Researcher: The target is a DsbA family protein from Gammaproteobacteria: MNNIEFFHDAVCGWCYLLSPRLHEIARRFDVKIIHRCFVLERNENDLAARFVTLENAKINALKQWEQCKLFSENPSLINIEGMRQASFSYPCGLYAAIAAKAAEQLGGQRGHWRFFDAVQYAHLYQNRNISDIPVLLDVAESVGFSKQTFINVMASRRTANAVNKDNDRAVELGVRSVPSVLINERQLISQTLSIEQLEALFKARG

The starting minibinder is: MREFEINSQKELEEIEKELQKTLKIGEVVLLRVRLYMPDGEELYEYELYAKRFKSGKVVYYFPDEELTEEERENLLR

In silico complex, binder last:
């Protein structure tokens, strides 16, 4: 069976574009998708170190959302003005990654995938603060998890280790950006592939 | 040690509410959880301990996590 390791960060608009394309490829070509969290900015200090100010972080992110919107199959599901007007700083991806691995501990890869898509919808469309634990718990509940169990699993050492293991694998493979996909444990591609590009990878293999 | 078989999110929430009221300080119970995702297709199974710590807090943790009482009470403070 073919597999794809999908390296992602919940704050990334390009990951939001790629995920539904991977759903379609997995269905059509019987490809296993393995979700890996890769978090570049773990807190506000990391954002400020990269972008100088938290305001600049949001400005830069929204420029990327403009580009994502041009390449999206569903551009109306990216709400740039809503995020611009939001009263909170642009979120960091760490707690969303911990939540995604908590979903994985409770619900496997399907649990991770459902949570990741839902948290990206909360972020890109609903413009909720996905650095905020109550928001992450609302998202978890929406995809079938108990809030009380979920927050305890988020806090577990096992979940923190799972996030660290995904990051360590990304470093080992030379992943520098998201989204990145590793095809059949051999071919690393660090760009947002179109559905046609993904199809070509698996039609050629048979 | 008491064991609970849980086959839905609703049952899990009911047991969590009951344990919040009745679990004794220092008592550990085992939850065996089987959940179907909202689309109904896949059964996910896991086990958790639930323990009430001296502070009165009920904490859910995996059986292979041997956390100290202090560590468990500090989870997501």
């Amino acid at each position: 069976m073919n597999n794809i390791e999908f390296f992602h960060d919940a704050v990334c608009g390009w990951c939001y574009l790629l995920s539904p394309r991977l759903h379609e490829i997995a269905r059509r070509f019987d490809v296993k998708i393995i979700h890996r969290c890769f978090v570049l900015e773990r807190n506000e200090n990391d954002l400020a170190a990269r972008f100088v100010t938290l305001e600049n972080a949001k400005i830069n992110a929204l420029k990327q959302w403009e580009q994502c919107k041009l390449f999206s199959e569903n551009p109306s599901l990216i709400n740039i003005e809503g995020m611009r007007q939001a009263s909170f700083s642009y979120p960091c991806g760490l707690y969303a990654a911990i939540a995604a691995k908590a979903a994985e501990q409770l619900g496997g890869q399907r649990g991770h995938w459902r949570f990741f898509d839902a948290v990206q919808y909360a972020h890109l469309y609903q413009n909720r603060n996905i650095s905020d634990i109550p928001v992450l718990l609302d998202v978890a509940e929406s995809v079938g998890f108990s809030k009380q169990t979920f927050i305890n699993v988020m806090a577990s050492r096992r979940t923190a280790n799972a996030v660290n293991k995904d990051n360590d694998r990304a470093v080992e493979l030379g992943v520098r950006s998201v989204p990145s996909v590793l095809i059949n444990e051999r071919q690393l591609i660090s760009q947002t592939l179109s559905i046609e590009q993904l199809e070509a990878l698996f039609k050629a293999r048979g | 040690m008491r064991e609970f078989e849980i086959n839905s999110q609703k049952e899990l929430e009911e047991i969590e509410k009951e344990l919040q009221k009745t679990l004794k300080i220092g008592e550990v119970v085992l939850l065996r959880v089987r959940l179907y995702m909202p689309d109904g297709e896949e059964l996910y199974e896991y086990e958790l301990y639930a323990k009430r710590f001296k502070s009165g807090k009920v904490v859910y943790y995996f059986p292979d996590e041997e956390l100290t009482e202090e560590e468990r009470e500090n989870l997501l403070r």

Modeller: Every structure and binding outcome here is computed rather than measured.

Researcher: Is the binder edit E65->D predicted to improve on the starting design, our first reference?

Modeller: No, it is a step backward. E65, in a loop, hydrogen-bonds to target S156 and the backbone of R157 and R158. The shorter aspartate may not reach them, but the variant has no reliable pose to confirm that.

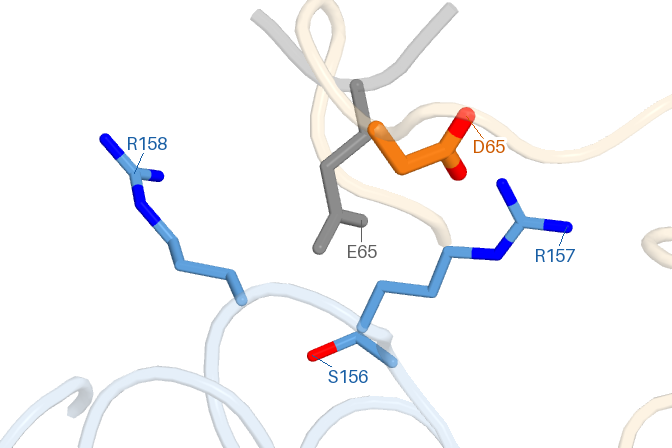
E65->D, with the old side chain gray, the new one orange, and target S156, R157 and R158 blue. Each close-up shows one of several predicted models, with close polar atoms joined by dashes; the text goes by what most predictions agree on, which may be fewer bonds.

Researcher: Is predicted binding worse or better with I6->L and Y46->F together?

Modeller: Worse. I6, on the binder's first strand, has no lasting target contact, while Y46, on the third, rests against target L106. The variant cannot be placed confidently, and neither edit can be blamed alone.

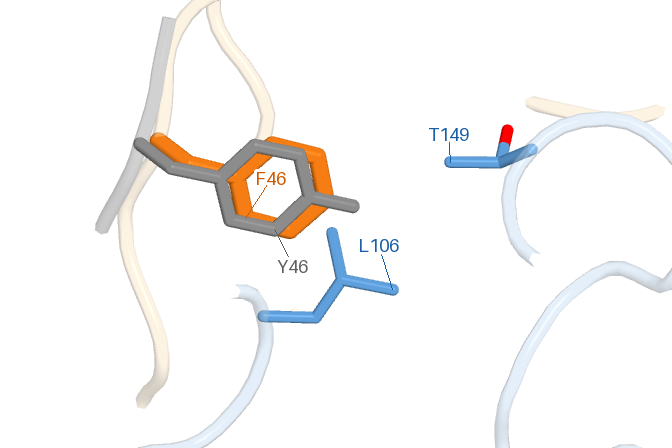
Y46->F near target L106 and T149.

Researcher: Is the F62->Y variant expected to bind worse?

Modeller: Yes, worse. This loop phenylalanine nestles among target Q105, V153 and R158. An added hydroxyl may be hard to accommodate there, although the variant's pose is uncertain.

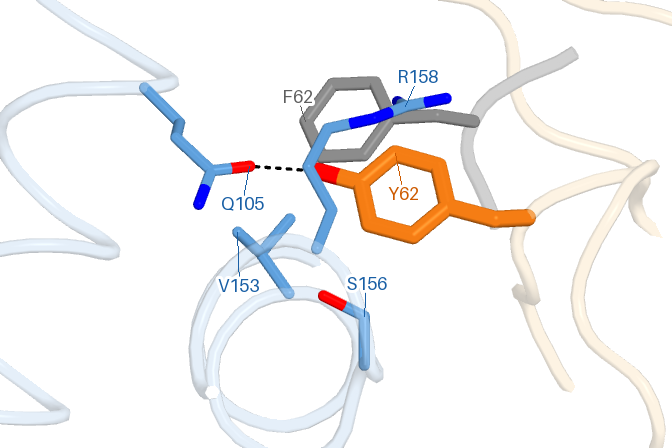
F62->Y with target Q105, V153, S156 and R158.

Researcher: Is Y44->F a predicted improvement on the reference?

Modeller: Yes, and it becomes the new reference. On the third strand, Y44 hydrogen-bonds to the backbone of target G107 and lies against G107 and G108. Phenylalanine gives up that bond and contacts G107, R110, G111 and F145. Losing the hydroxyl seems to let the ring settle into a less polar niche. Elsewhere, binder E42 gains a salt bridge to target R114, while binder E65 loses its bond to target S156.

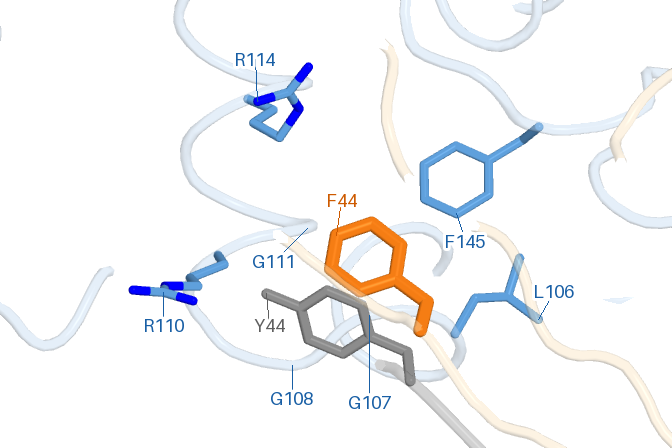
Y44->F among target G107, R110, G111 and F145.

Researcher: With E13->R and L43->P, is modelled binding worse or better?

Modeller: Better, so both carry forward. E13, in the first helix, puts a negative charge near target E141; arginine removes that likely repulsion, though it only grazes E141 and S146. Loop residue L43 has no stable contact, whereas P43 makes a backbone hydrogen bond to target R110, as binder E42 now does while losing its salt bridge to R114. Proline may stiffen the loop usefully, but this round cannot divide the credit.

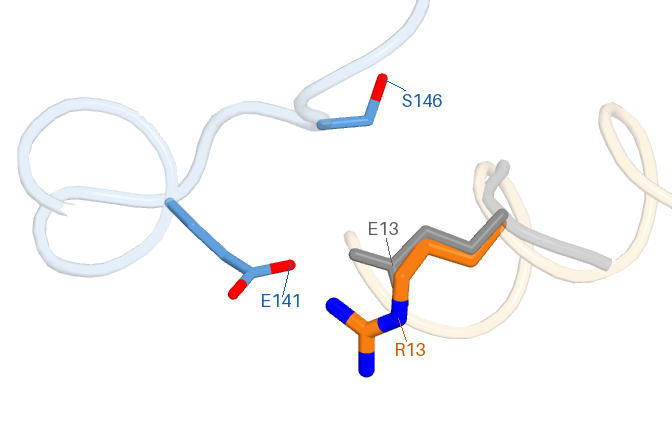
E13->R beside target E141 and S146.

Researcher: Do the predictions make T68->I an improvement?

Modeller: Yes, and it joins the reference. The loop threonine has no steady partner, and isoleucine merely brushes target R157. The benefit may be indirect: binder R13 now forms a salt bridge with target E141, and binder R72 and L76 settle against target S156 and N152, respectively.

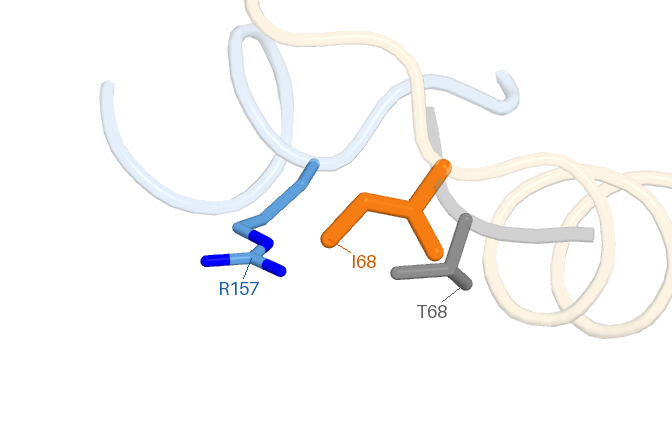
T68->I near target R157.

Researcher: Is the F44->Y variant predicted to bind worse?

Modeller: Yes, worse. Tyrosine hydrogen-bonds to the backbone of target E104 and Q105, but leaves R110, G111, R114 and F145. The binder's R13 salt bridge also disappears. Apparently the new bonds do not repay the lost packing.

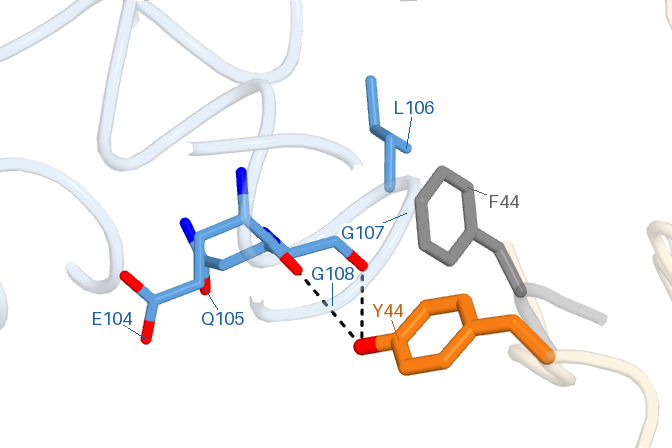
F44->Y near target E104, Q105 and G107, with the old binder laid onto the new pose.

Researcher: Is computed binding worse or better with L35->P?

Modeller: Worse. L35, on the second strand, leans on target F145; proline only skims target L106. The pose shifts, and binder Q9 loses its bonds to the backbone of target E141 and F145. Proline lacks a backbone NH and restricts the chain's geometry, so it may distort the strand.

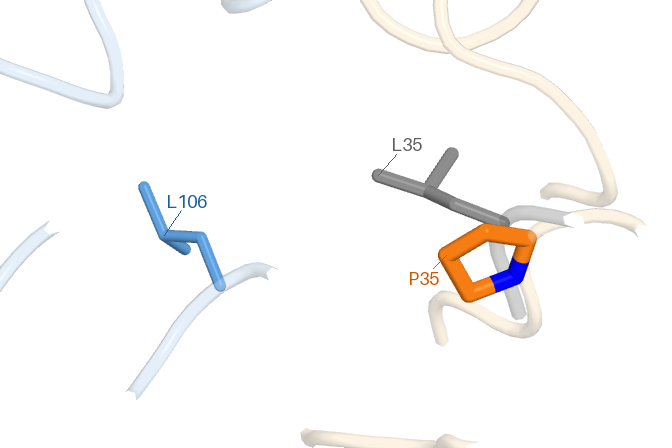
L35->P near target L106, with the old binder laid onto the new pose.

Researcher: Is a variant combining F44->Y and I68->D expected to bind worse?

Modeller: Yes, worse. Tyrosine again trades the niche by target F145 for backbone bonds to E104 and Q105, aspartate loses the light touch on target R157, and the binder shifts. Since F44->Y is unfavorable alone, the effect of I68->D remains unclear.

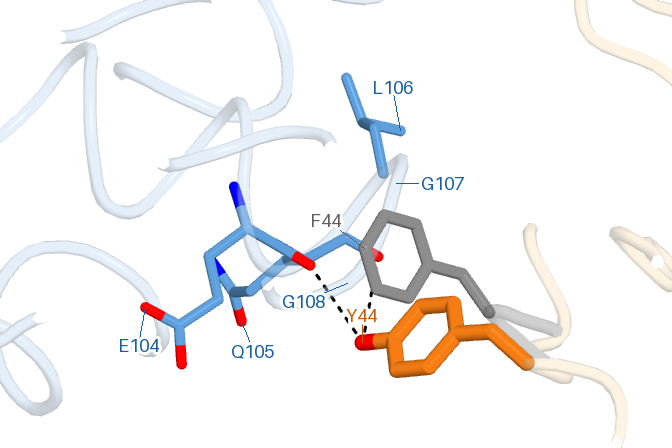
F44->Y with target E104, Q105 and G108, the old binder overlaid on the new pose.

Researcher: Is F62->H predicted to improve on the reference?

Modeller: No, it is a large step backward. F62 sits against target Q105, L106, V153 and R158, and the histidine variant has no dependable pose. With the tyrosine result, this suggests that the patch prefers a ring without polar groups.

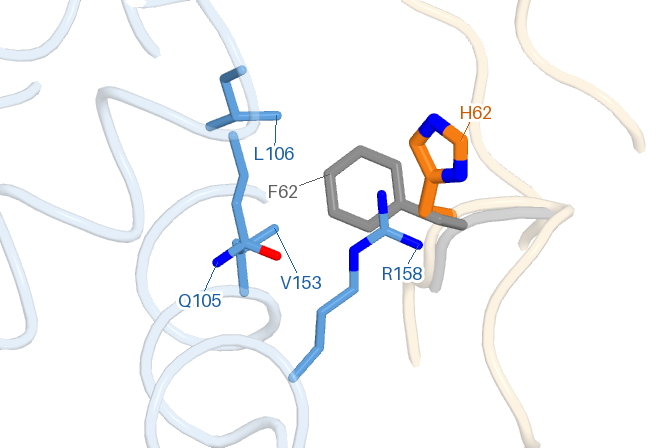
F62->H among target Q105, L106, V153 and R158, with the variant laid onto the earlier pose.

Researcher: Does L35->I make predicted binding worse or better?

Modeller: Better, and the edit is kept. The side chain's contact moves from target F145 to G144, while binder Y60 loses touch with target Q148. These contacts do not clearly explain the gain. Isoleucine, branched close to the backbone, generally suits strands, so it may support a structure that proline disturbs.

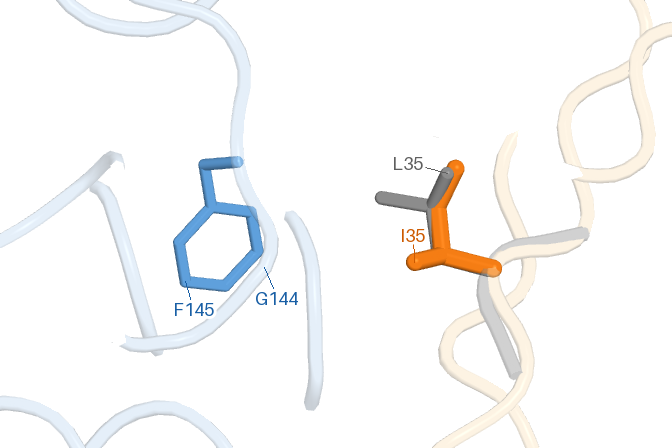
L35->I beside target G144 and F145.

Researcher: Is the V58->S variant modelled as binding worse?

Modeller: Yes, far worse. V58, on the fourth strand, hardly reaches target N152, and serine holds no contact. Yet the pose shifts, binder R13 loses its salt bridge, and binder E16 loses contacts with target Q148 and T149. Valine may brace the binder's own fold in a way that small, polar serine cannot.

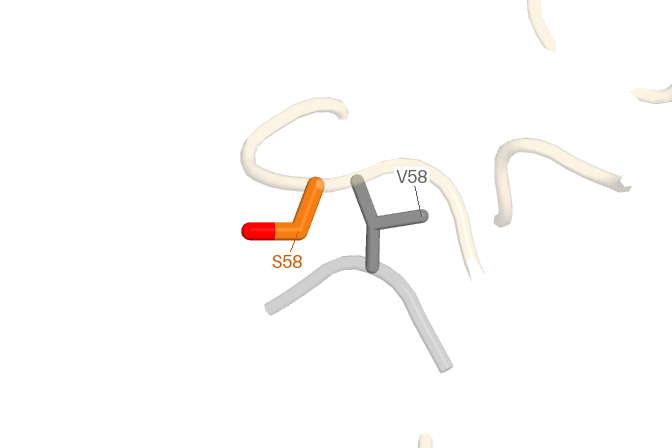
V58->S, with no target residue close enough to be drawn.

Researcher: On the present reference, is E65->D a predicted improvement?

Modeller: No, a step backward. E65 now only grazes target S156 and R158, and aspartate gains a salt bridge to R158. However, binder R72 swaps its hydrogen bond from the backbone of target A155 to that of N152, and binder L76 loses its contact with N152. Those changes in the second helix may outweigh the new charge pair.

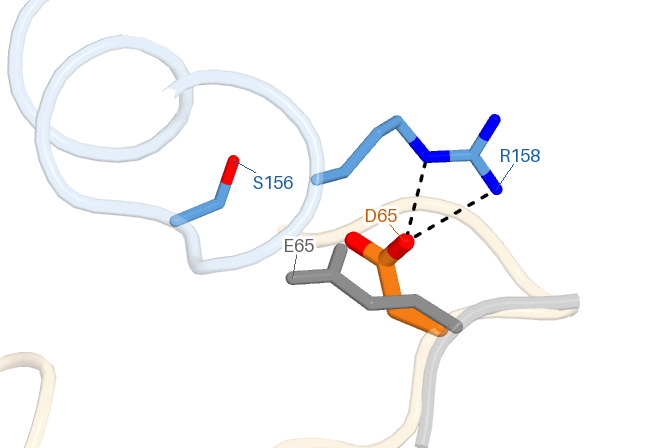
E65->D near target S156 and R158.

Researcher: Is binding expected to be worse or better with P43->E?

Modeller: Worse. Glutamate finds no stable partner despite the target's nearby arginines. Binder positions 42 and 43 lose their backbone bonds to target R110, and binder E41 loses its salt bridges to R110 and R114. As leucine also lacks the backbone bond, proline probably holds this loop in a suitable shape.

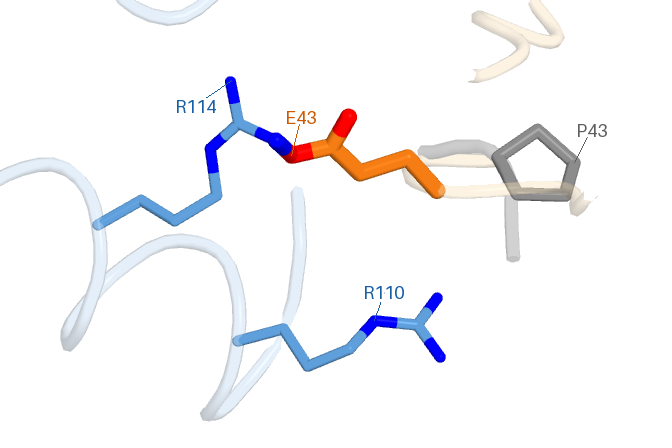
P43->E beside target R110 and R114.

Researcher: Do the predictions have the Q9->Y variant binding worse?

Modeller: Yes, much worse. From the first helix, Q9 hydrogen-bonds to the backbone of target E141 and F145. Tyrosine still lies against G144 and F145, but bonds to the backbone of L106 instead. Glutamine's amide, with its separate donor and acceptor, seems to fit this exposed backbone better than a bulky ring.

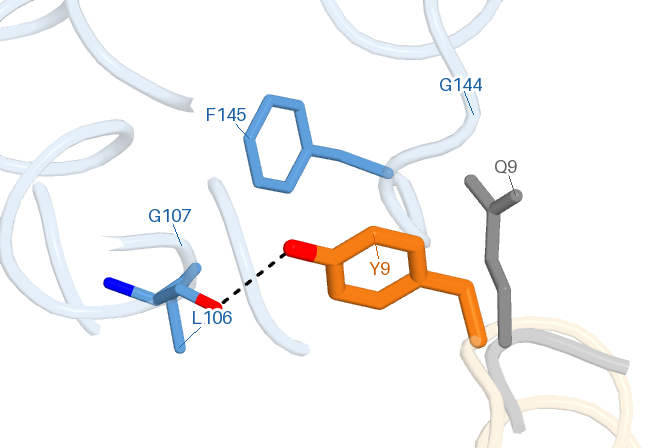
Q9->Y near target L106, G144 and F145, with the old binder laid onto the new pose.

Researcher: Is E16->M computed to be an improvement on the reference?

Modeller: No, a large step backward. E16, also in the first helix, hydrogen-bonds to target S146 and T149, including the backbone of T149. Methionine touches Q148 and T149 but makes none of those bonds, and binder L12 and R13 lose contacts too. The carboxylate appears to anchor this helix.

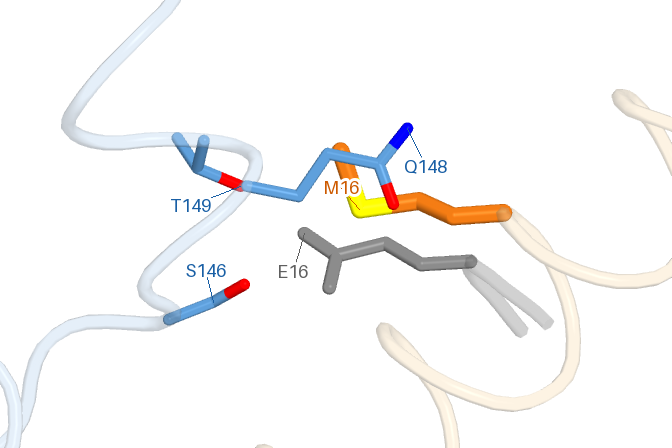
E16->M with target S146, Q148 and T149.

Researcher: Which design comes out best overall?

Modeller: The one carrying E13->R, L35->I, L43->P, Y44->F and T68->I. It is predicted to bind far better than the start, with a confidently modelled interface. Its sequence is: MREFEINSQKELREIEKELQKTLKIGEVVLLRVRIYMPDGEEPFEYELYAKRFKSGKVVYYFPDEELIEEERENLLR

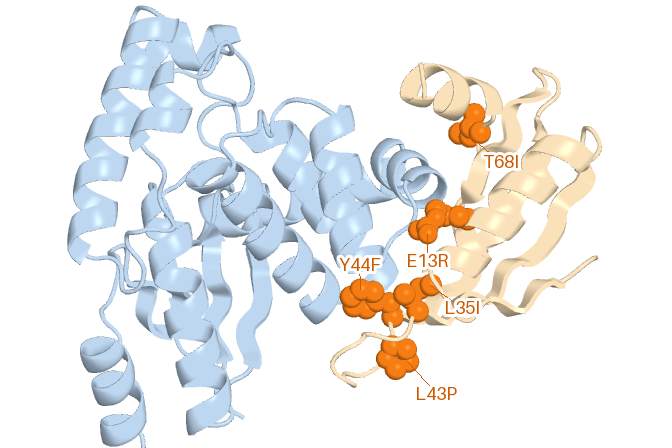
The final complex, with the target pale blue, the binder pale orange, and side chains that differ from the start as orange spheres.

Researcher: What does this target want from a binder?

Modeller: The predictions favor phenylalanine at binder positions 44 and 62, the first against target G107, G111 and F145, the second by L106 and V153. In the binder's first helix they favor polar anchors: Q9 for the target backbone at E141 and F145, and E16 for target S146 and T149. They also favor R13 opposite target E141, though that edit is never tried alone, and P43 in an acidic loop facing target R110 and R114. Branched nonpolar residues are preferred at binder positions 35, 58 and 68, despite their modest direct contact.

The predictions argue against polar rings at 44 and 62, proline in the strand at 35, serine at 58, glutamate at 43, aspartate at 65, and trading the anchors at 9 and 16 for greasier side chains. A new hydrogen bond or salt bridge does not appear to pay when it displaces the contacts around it.